# Tuning a nanobody against a Microbulbifer thioredoxin domain-containing protein

This site poses a problem of mixed chemistry: leucine and isoleucine lie among acidic, basic and amide side chains, spread over helix, loops and an exposed strand. A binder has to cover the greasy parts while satisfying the polar groups it takes away from water.

The target is a thioredoxin domain-containing protein from Microbulbifer: MKITLVKKILADGSPCAKCRDVQQKLEENDQLRFIDQTLIADMRDEQSPGLQLARKYNVERAPFFVVEEEGREPQIYTVYFKLVKDVLQKKAEESKLAS

The starting nanobody is: QVQLQESGGGLVQPGGSLRLSCAASGDFDSIYRVGWYRQAPGHQRELVAVKYSGRTIEYTESVKGRFTISRDNARKMVYLQMNSLKPEDTAVYYCNAKGRRFEYYTIEPAEYWGQGTQVTVSS

Predicted structure:
């Protein structure tokens, strides 16, 4: 399983407010360990990898998560609580059993 | 981007105490997990203690109640307070850190290791 977070930088160079909120929740709940990659979607740079990924999956909201598993289509999450419920709770349980 | 250096090891009698220090240089604020590992001769390296930037702290069972991990962000230090030491605690102790490294619009996990400090518990 690979989890990618995409965060946006707005056209004025400022970070998006929802991206900060989600980042803070990941930090406070010790969930950064489950994020394999973070890509920046910089509205000022069409070549930025986060923006390319947003176009690939036709996602207009930020932040979002791409969850990849072998044998499955990628799953896109735009709601933090849904990612926690569907993905992160299971990974936390697996980590506890493996330690 | 982060370098780690352990100190505070040495020779101690059973029942004694030691405090290991790990000095970090570079971008310590990027570190979301600090830890201590140990390796005795002929054994695989094992996790001793881990502390996440949130509030999660975990210890291997054999050191619970005797060892305490802590982190001082202002001084860029990680500590392992080791009390009630036993001969079985004899090992090289390694400081470990997991963080995030930024490069060209991409943030990825990064892992850093110190070179180790010897702890010997013997009468």
């Amino acid at each position: 399983m690979k989890i990618t977070l995409v965060k946006k930088i707005l056209a004025d160079g400022s970070p998006c407010a929802k991206c900060r909120d989600v980042q803070q929740k990941l930090e406070e709940n010790d969930q950064l360990r489950f994020i394999d990659q973070t890509l920046i979607a910089d509205m000022r740079d069409e070549q930025s990898p986060g923006l390319q990924l947003a176009r690939k999956y036709n996602v207009e909201r930020a932040p979002f998560f791409v969850v990849e598993e072998e044998g499955r289509e990628p799953q896109i999450y735009t709601v933090y609580f849904k990612l926690v419920k569907d993905v992160l709770q299971k990974k936390a349980e697996e980590s506890k059993l493996a330690s | 981007q982060v370098q780690l250096q352990e100190s505070g090891g040495g020779l101690v009698q059973p029942g004694g105490s030691l405090r290991l220090s790990c000095a970090a240089s570079g971008d310590f604020d990027s570190i979301y997990r600090v830890g201590w590992y140990r390796q005795a001769p002929g054994h695989q390296r094992e996790l001793v203690a881990v502390k996440y930037s949130g509030r999660t702290i975990e210890y291997t069972e054999s050191v619970k109640g005797r060892f305490t991990i802590s982190r001082d962000n202002a001084r860029k230090m990680v500590y392992l307070q080791m009390n009630s030491l036993k001969p079985e605690d004899t090992a090289v102790y390694y400081c470990n850190a997991k963080g995030r490294r930024f490069e060209y619009y991409t943030i990825e996990p990064a892992e850093y290791w110190g070179q180790g400090t010897q702890v010997t518990v013997s009468s």

Numbering is sequential along each chain, rather than by an antibody scheme. All structures and changes in binding here come from computation, not experiment. Each candidate places mutations in the template, the best nanobody so far. Initially, the binding loops CDR1 and CDR2 meet the target around Asp30 to Arg33, while CDR3 pairs with its strand at Thr38 and Ile40.

1. Problem: In CDR3, Thr106 rests against target Gln37 and Leu39. What does p.Thr106Val do? Solution: The mutation is computed to be favorable and enters the template. Valine keeps only the Leu39 contact, and exchanging a hydroxyl for a methyl probably suits that nonpolar neighbor.

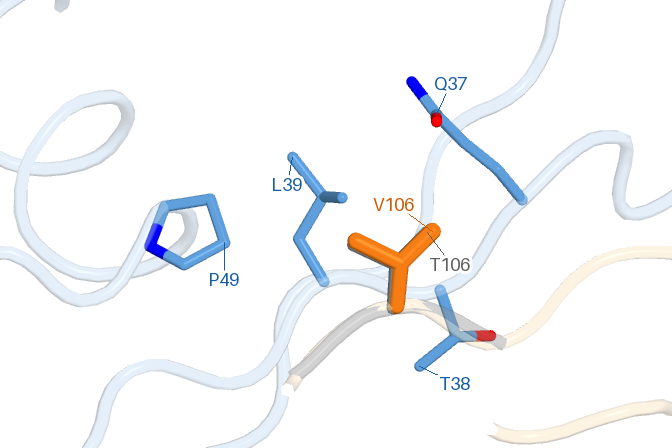
The p.Thr106Val site, with the old side chain gray, the new one orange, and target Gln37, Thr38, Leu39 and Pro49 blue. These views use one predicted model apiece and draw its polar contacts as dashes; the discussion ignores those that don't recur across predictions.

2. Problem: Val106 now touches target Leu39. How does p.Val106Arg compare? Solution: It is computed to be unfavorable, so valine stays. Arginine reaches target Pro49 as well as Leu39, but these hydrocarbon surfaces likely offer its charge little compensation.

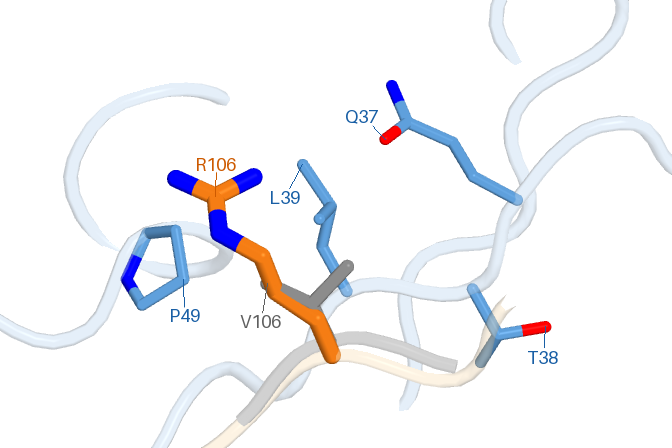
Mutation p.Val106Arg beside target Leu39 and Pro49.

3. Problem: Ile107 lies against target Thr38, and their backbones hydrogen-bond. What follows from p.Ile107Gln? Solution: The computed effect is unfavorable. Glutamine preserves those interactions, and binder Val106 and Glu108 gain contact with target Gln37, so the contacts do not explain the decline.

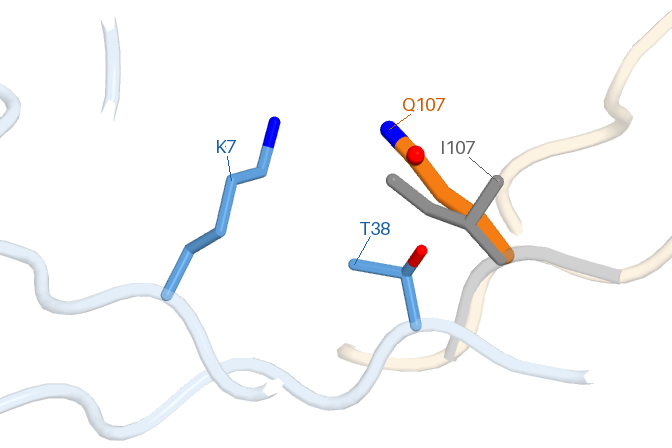
Mutation p.Ile107Gln with target Lys7 and Thr38.

4. Problem: Arg100 touches target Leu32 near the similarly charged Lys7, Phe102 grazes target Ile40, and Val106 meets target Leu39. What about p.Arg100His/p.Phe102Leu/p.Val106Thr? Solution: Together they are computed to be unfavorable. His100 and Thr106 keep their leucine contacts, while Leu102 finds no lasting partner. Undoing the earlier valine gain may contribute, though its share is unknown.

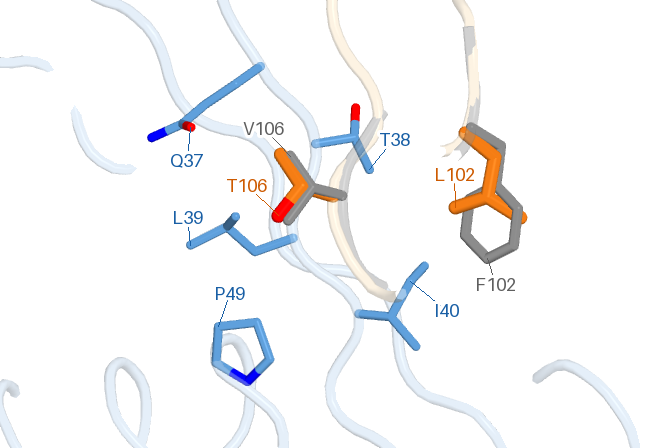
Mutations p.Val106Thr/p.Phe102Leu near target Leu39 and Ile40.

5. Problem: Ile107 pairs with target Thr38. How does an acid, p.Ile107Glu, fare? Solution: This candidate is computed to be about neutral, and the template stands. Glutamate keeps the backbone bond but loses the packing. New hydrogen bonds from binder Arg100 to the backbone of target Leu32 and Ile35 may compensate.

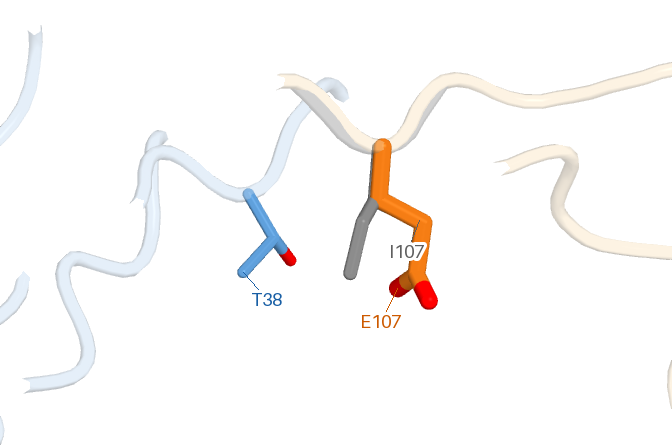
Mutation p.Ile107Glu opposite target Thr38.

6. Problem: Tyr105 pairs with the backbone of target Ile40, hydrogen-bonds to Asp42 and Asp45, and touches Ser48 and Pro49. Val106 meets target Leu39, and Glu108 skims target Asp36 and Gln37. What comes of p.Tyr105Leu/p.Val106Gly/p.Glu108Gly? Solution: The set is computed to be strongly unfavorable, with no reliable binding arrangement. Losing tyrosine's network while adding flexible glycines plausibly disrupts the strand pairing.

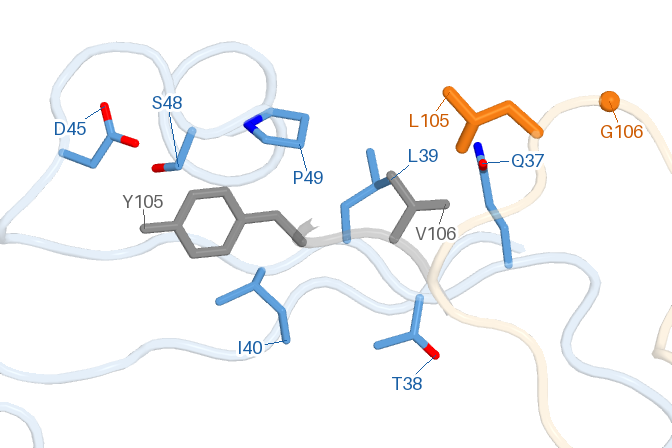
Mutations p.Tyr105Leu/p.Val106Gly laid onto the template's pose, with target Leu39, Ile40 and Asp45.

7. Problem: Tyr32 in CDR1 covers target Leu32 and Arg33, Arg100 shares that leucine, and Phe102 brushes target Ile40. What does p.Tyr32Gln/p.Arg100Gln/p.Phe102Trp bring? Solution: A strongly unfavorable change is computed. Gln32 retains only Leu32, Gln100 makes glancing contacts, and Trp102 has no stable partner. Thinner coverage of the target helix is a possible cause.

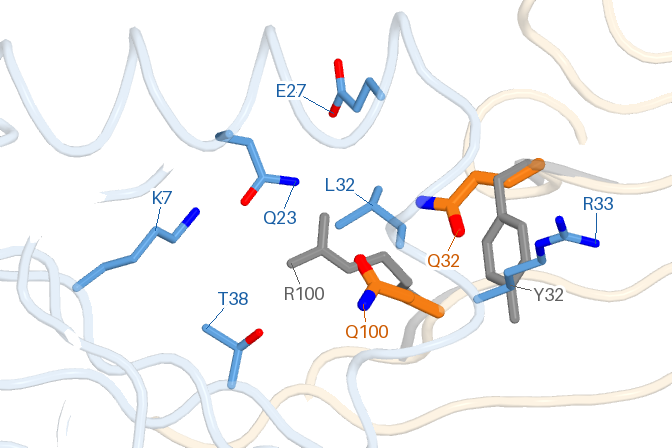
Mutations p.Arg100Gln/p.Tyr32Gln around target Gln23, Leu32 and Arg33.

8. Problem: Ile107 still sits alongside target Thr38. What happens with p.Ile107Asn? Solution: Asparagine is computed to be strongly unfavorable. The Thr38 interactions persist and others appear elsewhere, so contacts give no explanation. Asparagine's low preference for strand conformations may matter.

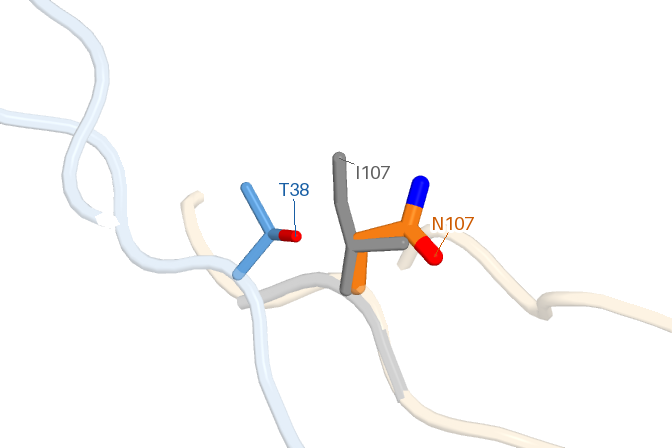
Mutation p.Ile107Asn next to target Thr38.

9. Problem: Tyr59 in CDR2 only just reaches target Leu97. What is the effect of p.Tyr59Phe? Solution: It is computed to be essentially neutral, and tyrosine stays. Phenylalanine makes the same marginal contact, suggesting that the hydroxyl contributes little.

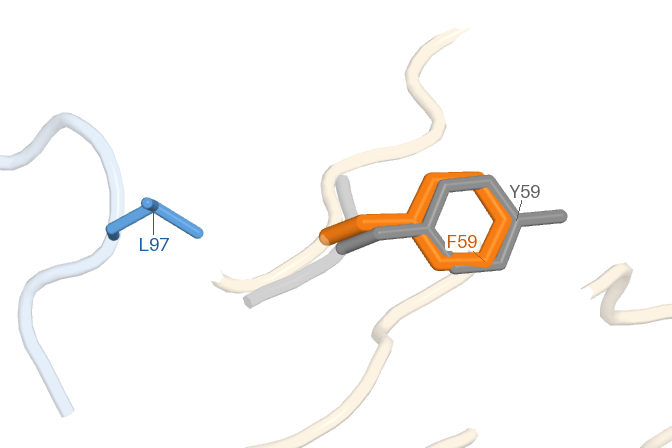
Mutation p.Tyr59Phe near target Leu97.

10. Problem: Glu108 lightly touches target Asp36 and Gln37. How does p.Glu108Leu perform? Solution: Leucine is computed to be favorable and joins Val106 in the template. It settles against Gln37, and removing a negative charge near Asp36 may also help.

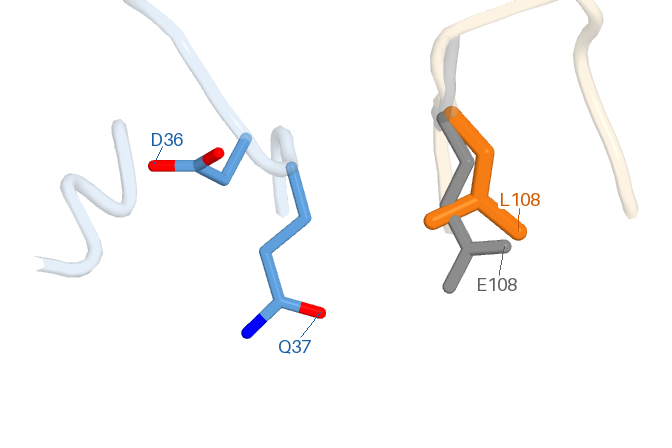
Mutation p.Glu108Leu beside target Asp36 and Gln37.

11. Problem: Arg100 leans on target Leu32, close to positive Lys7. What does p.Arg100His do alone? Solution: The swap is computed to be unfavorable. Histidine keeps the Leu32 contact and removes the pairing of like charges, so the contacts leave this result unexplained.

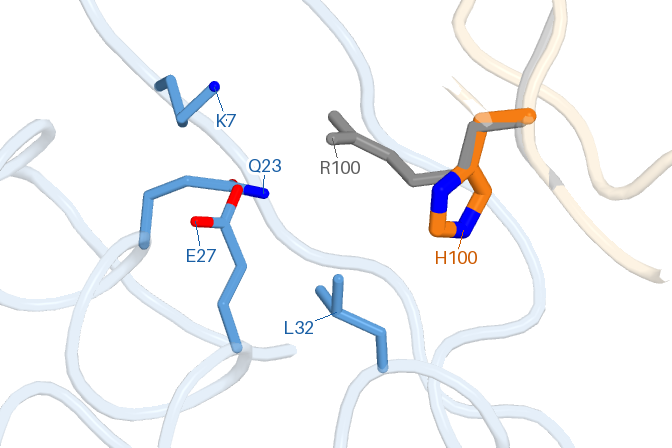
Mutation p.Arg100His among target Lys7, Gln23, Glu27 and Leu32.

12. Problem: Arg100 and Val106 touch target Leu32 and Leu39 respectively, while Arg101 has no consistent partner. What about p.Arg100Asn/p.Arg101Pro/p.Val106Pro? Solution: This combination is computed to be highly unfavorable, and the nanobody cannot be placed with confidence. Prolines restrict the backbone and might distort CDR3.

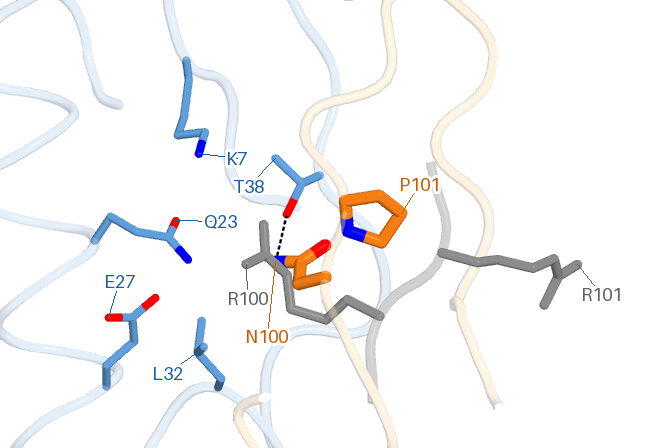
Mutations p.Arg100Asn/p.Arg101Pro with target Lys7, Leu32 and Thr38.

13. Problem: Tyr32 contacts target Leu32 and Arg33, Tyr105 bonds to target Ile40, Asp42 and Asp45, and Val106 adjoins target Leu39. How does p.Tyr32His/p.Tyr105Arg/p.Val106Arg fare? Solution: The computed outcome is strongly unfavorable, and no dependable pose emerges. Arg106 is already unfavorable alone, and Arg105 may fail to reproduce tyrosine's fit despite the nearby acids.

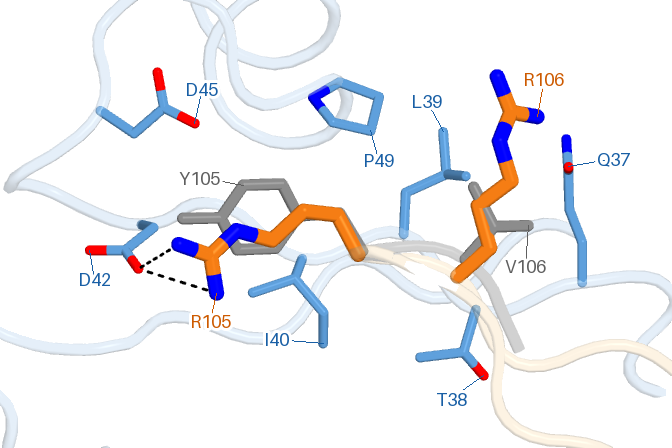
Mutations p.Tyr105Arg/p.Val106Arg with target Leu39, Ile40, Asp42 and Asp45.

14. Problem: Tyr52 in CDR2 lies against target Asp30 and Arg33, hydrogen-bonding to the latter. What follows from p.Tyr52His? Solution: Histidine is computed to be strongly unfavorable. It touches both residues and target Leu97 but lacks that hydrogen bond. Binder Thr56 stops packing against Asp30, while Ser53 gains a bond to the backbone of target Glu27. The smaller ring may seat the loop differently.

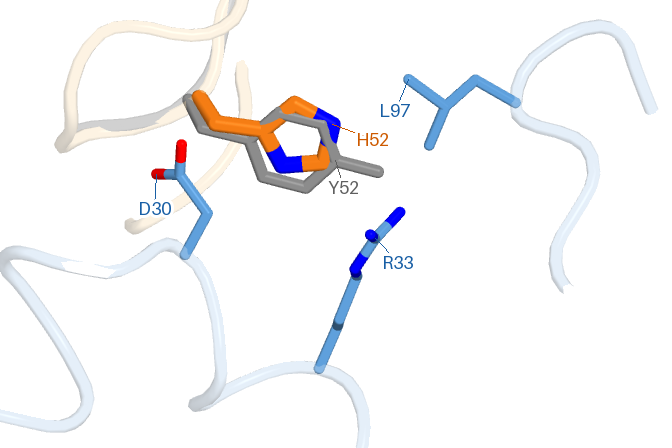
Mutation p.Tyr52His amid target Asp30, Arg33 and Leu97.

15. Problem: The backbone of Arg55 bonds to target Asp30, while Arg100 and Val106 meet target Leu32 and Leu39. What does p.Arg55Thr/p.Arg100His/p.Val106Ser yield? Solution: It is computed to be highly unfavorable, leaving no trustworthy pose to interpret. Serine may cover Leu39 poorly, but no mutation can be singled out.

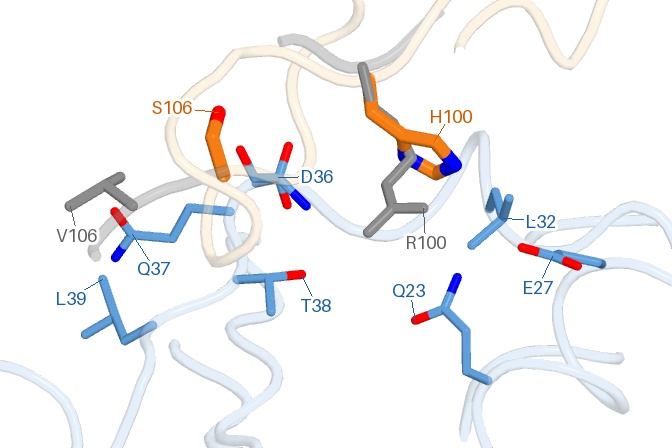
Mutations p.Arg100His/p.Val106Ser laid onto the template's pose, with target Leu32 and Leu39.

16. Problem: Tyr52 engages target Asp30 and Arg33. What happens with p.Tyr52Arg? Solution: The result is computed to be unfavorable. Arginine keeps both neighbors and bonds to the backbone of target Lys96, Leu97 and Ser99, but brings positive charge near target Arg33. Binder Gly54, Arg55 and Thr56 also lose their backbone bonds to Asp30, and these costs probably outweigh the gains.

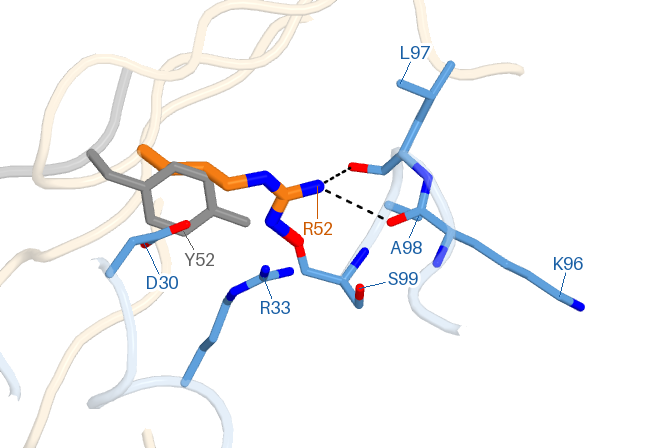
Mutation p.Tyr52Arg with target Asp30, Arg33 and Lys96 through Ser99.

17. Problem: Arg55 bonds through its backbone to target Asp30, Arg100 touches target Leu32 near Lys7, and Ile107 pairs with target Thr38. What comes of p.Arg55Pro/p.Arg100His/p.Ile107Glu? Solution: The candidate is computed to be favorable and becomes the template. Pro55 gives up the bond and only grazes target Glu28 and Asp30. His100 keeps Leu32 and bonds to the backbone of target Ile35, Glu107 retains the Thr38 interactions, and Ser53 now touches target Glu27. Since His100 alone is unfavorable and Glu107 is neutral in an earlier template, the gain may come from proline shaping CDR2 or from the combination.

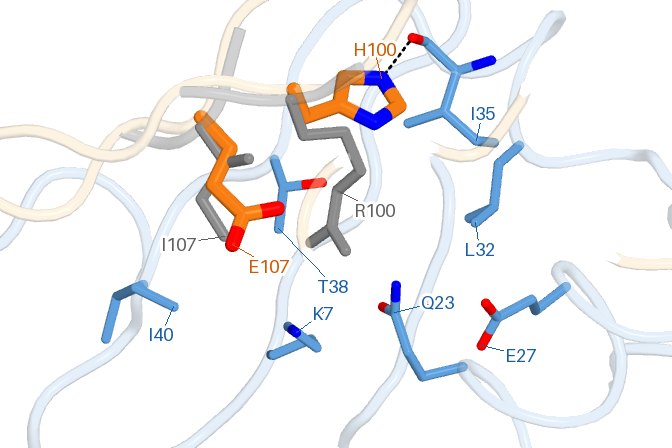
Mutations p.Arg100His/p.Ile107Glu near target Lys7, Leu32, Ile35 and Thr38.

The best design carries p.Arg55Pro/p.Arg100His/p.Thr106Val/p.Ile107Glu/p.Glu108Leu. It is computed to be far more favorable than the start, with a confidently predicted interface.

Its sequence is: QVQLQESGGGLVQPGGSLRLSCAASGDFDSIYRVGWYRQAPGHQRELVAVKYSGPTIEYTESVKGRFTISRDNARKMVYLQMNSLKPEDTAVYYCNAKGHRFEYYVELPAEYWGQGTQVTVSS

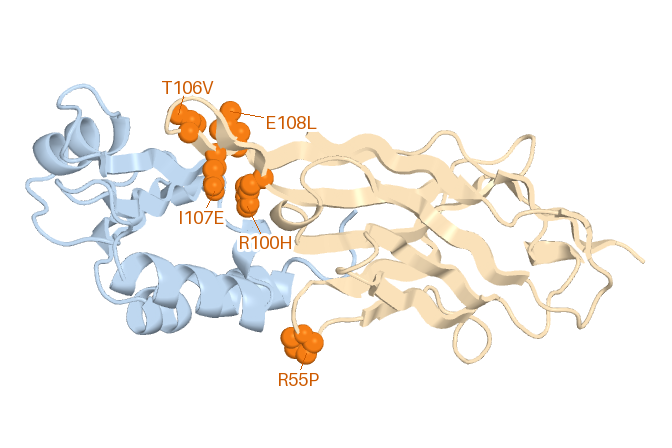
The final complex, with the target pale blue, the binder pale orange, and side chains that differ from the start as orange spheres.

For this target, the predictions favor a CDR3 that pairs with the backbone of target Thr38 and Ile40. Binder Tyr105 has the broadest network, including target Asp42 and Asp45, although it is never mutated alone. Nonpolar side chains suit positions 106 and 108: valine against target Leu39 and leucine against target Gln37. Position 107 accepts isoleucine or glutamate, while glutamine and especially asparagine are disfavored.

Around target Asp30, Leu32 and Arg33, the predictions favor keeping binder Tyr52 and the Asp30 hydrogen bonds from Gly54 and Thr56. Tyr32 also covers this patch, though its contribution is not isolated. His100 is favored only in company with Pro55 and Glu107.

The predictions argue against arginine at 106, histidine or arginine at 52, and combinations that put glycine or proline into the pairing stretch of CDR3. Extra contacts alone are a poor guide, since several candidates gain them and are still computed to be unfavorable.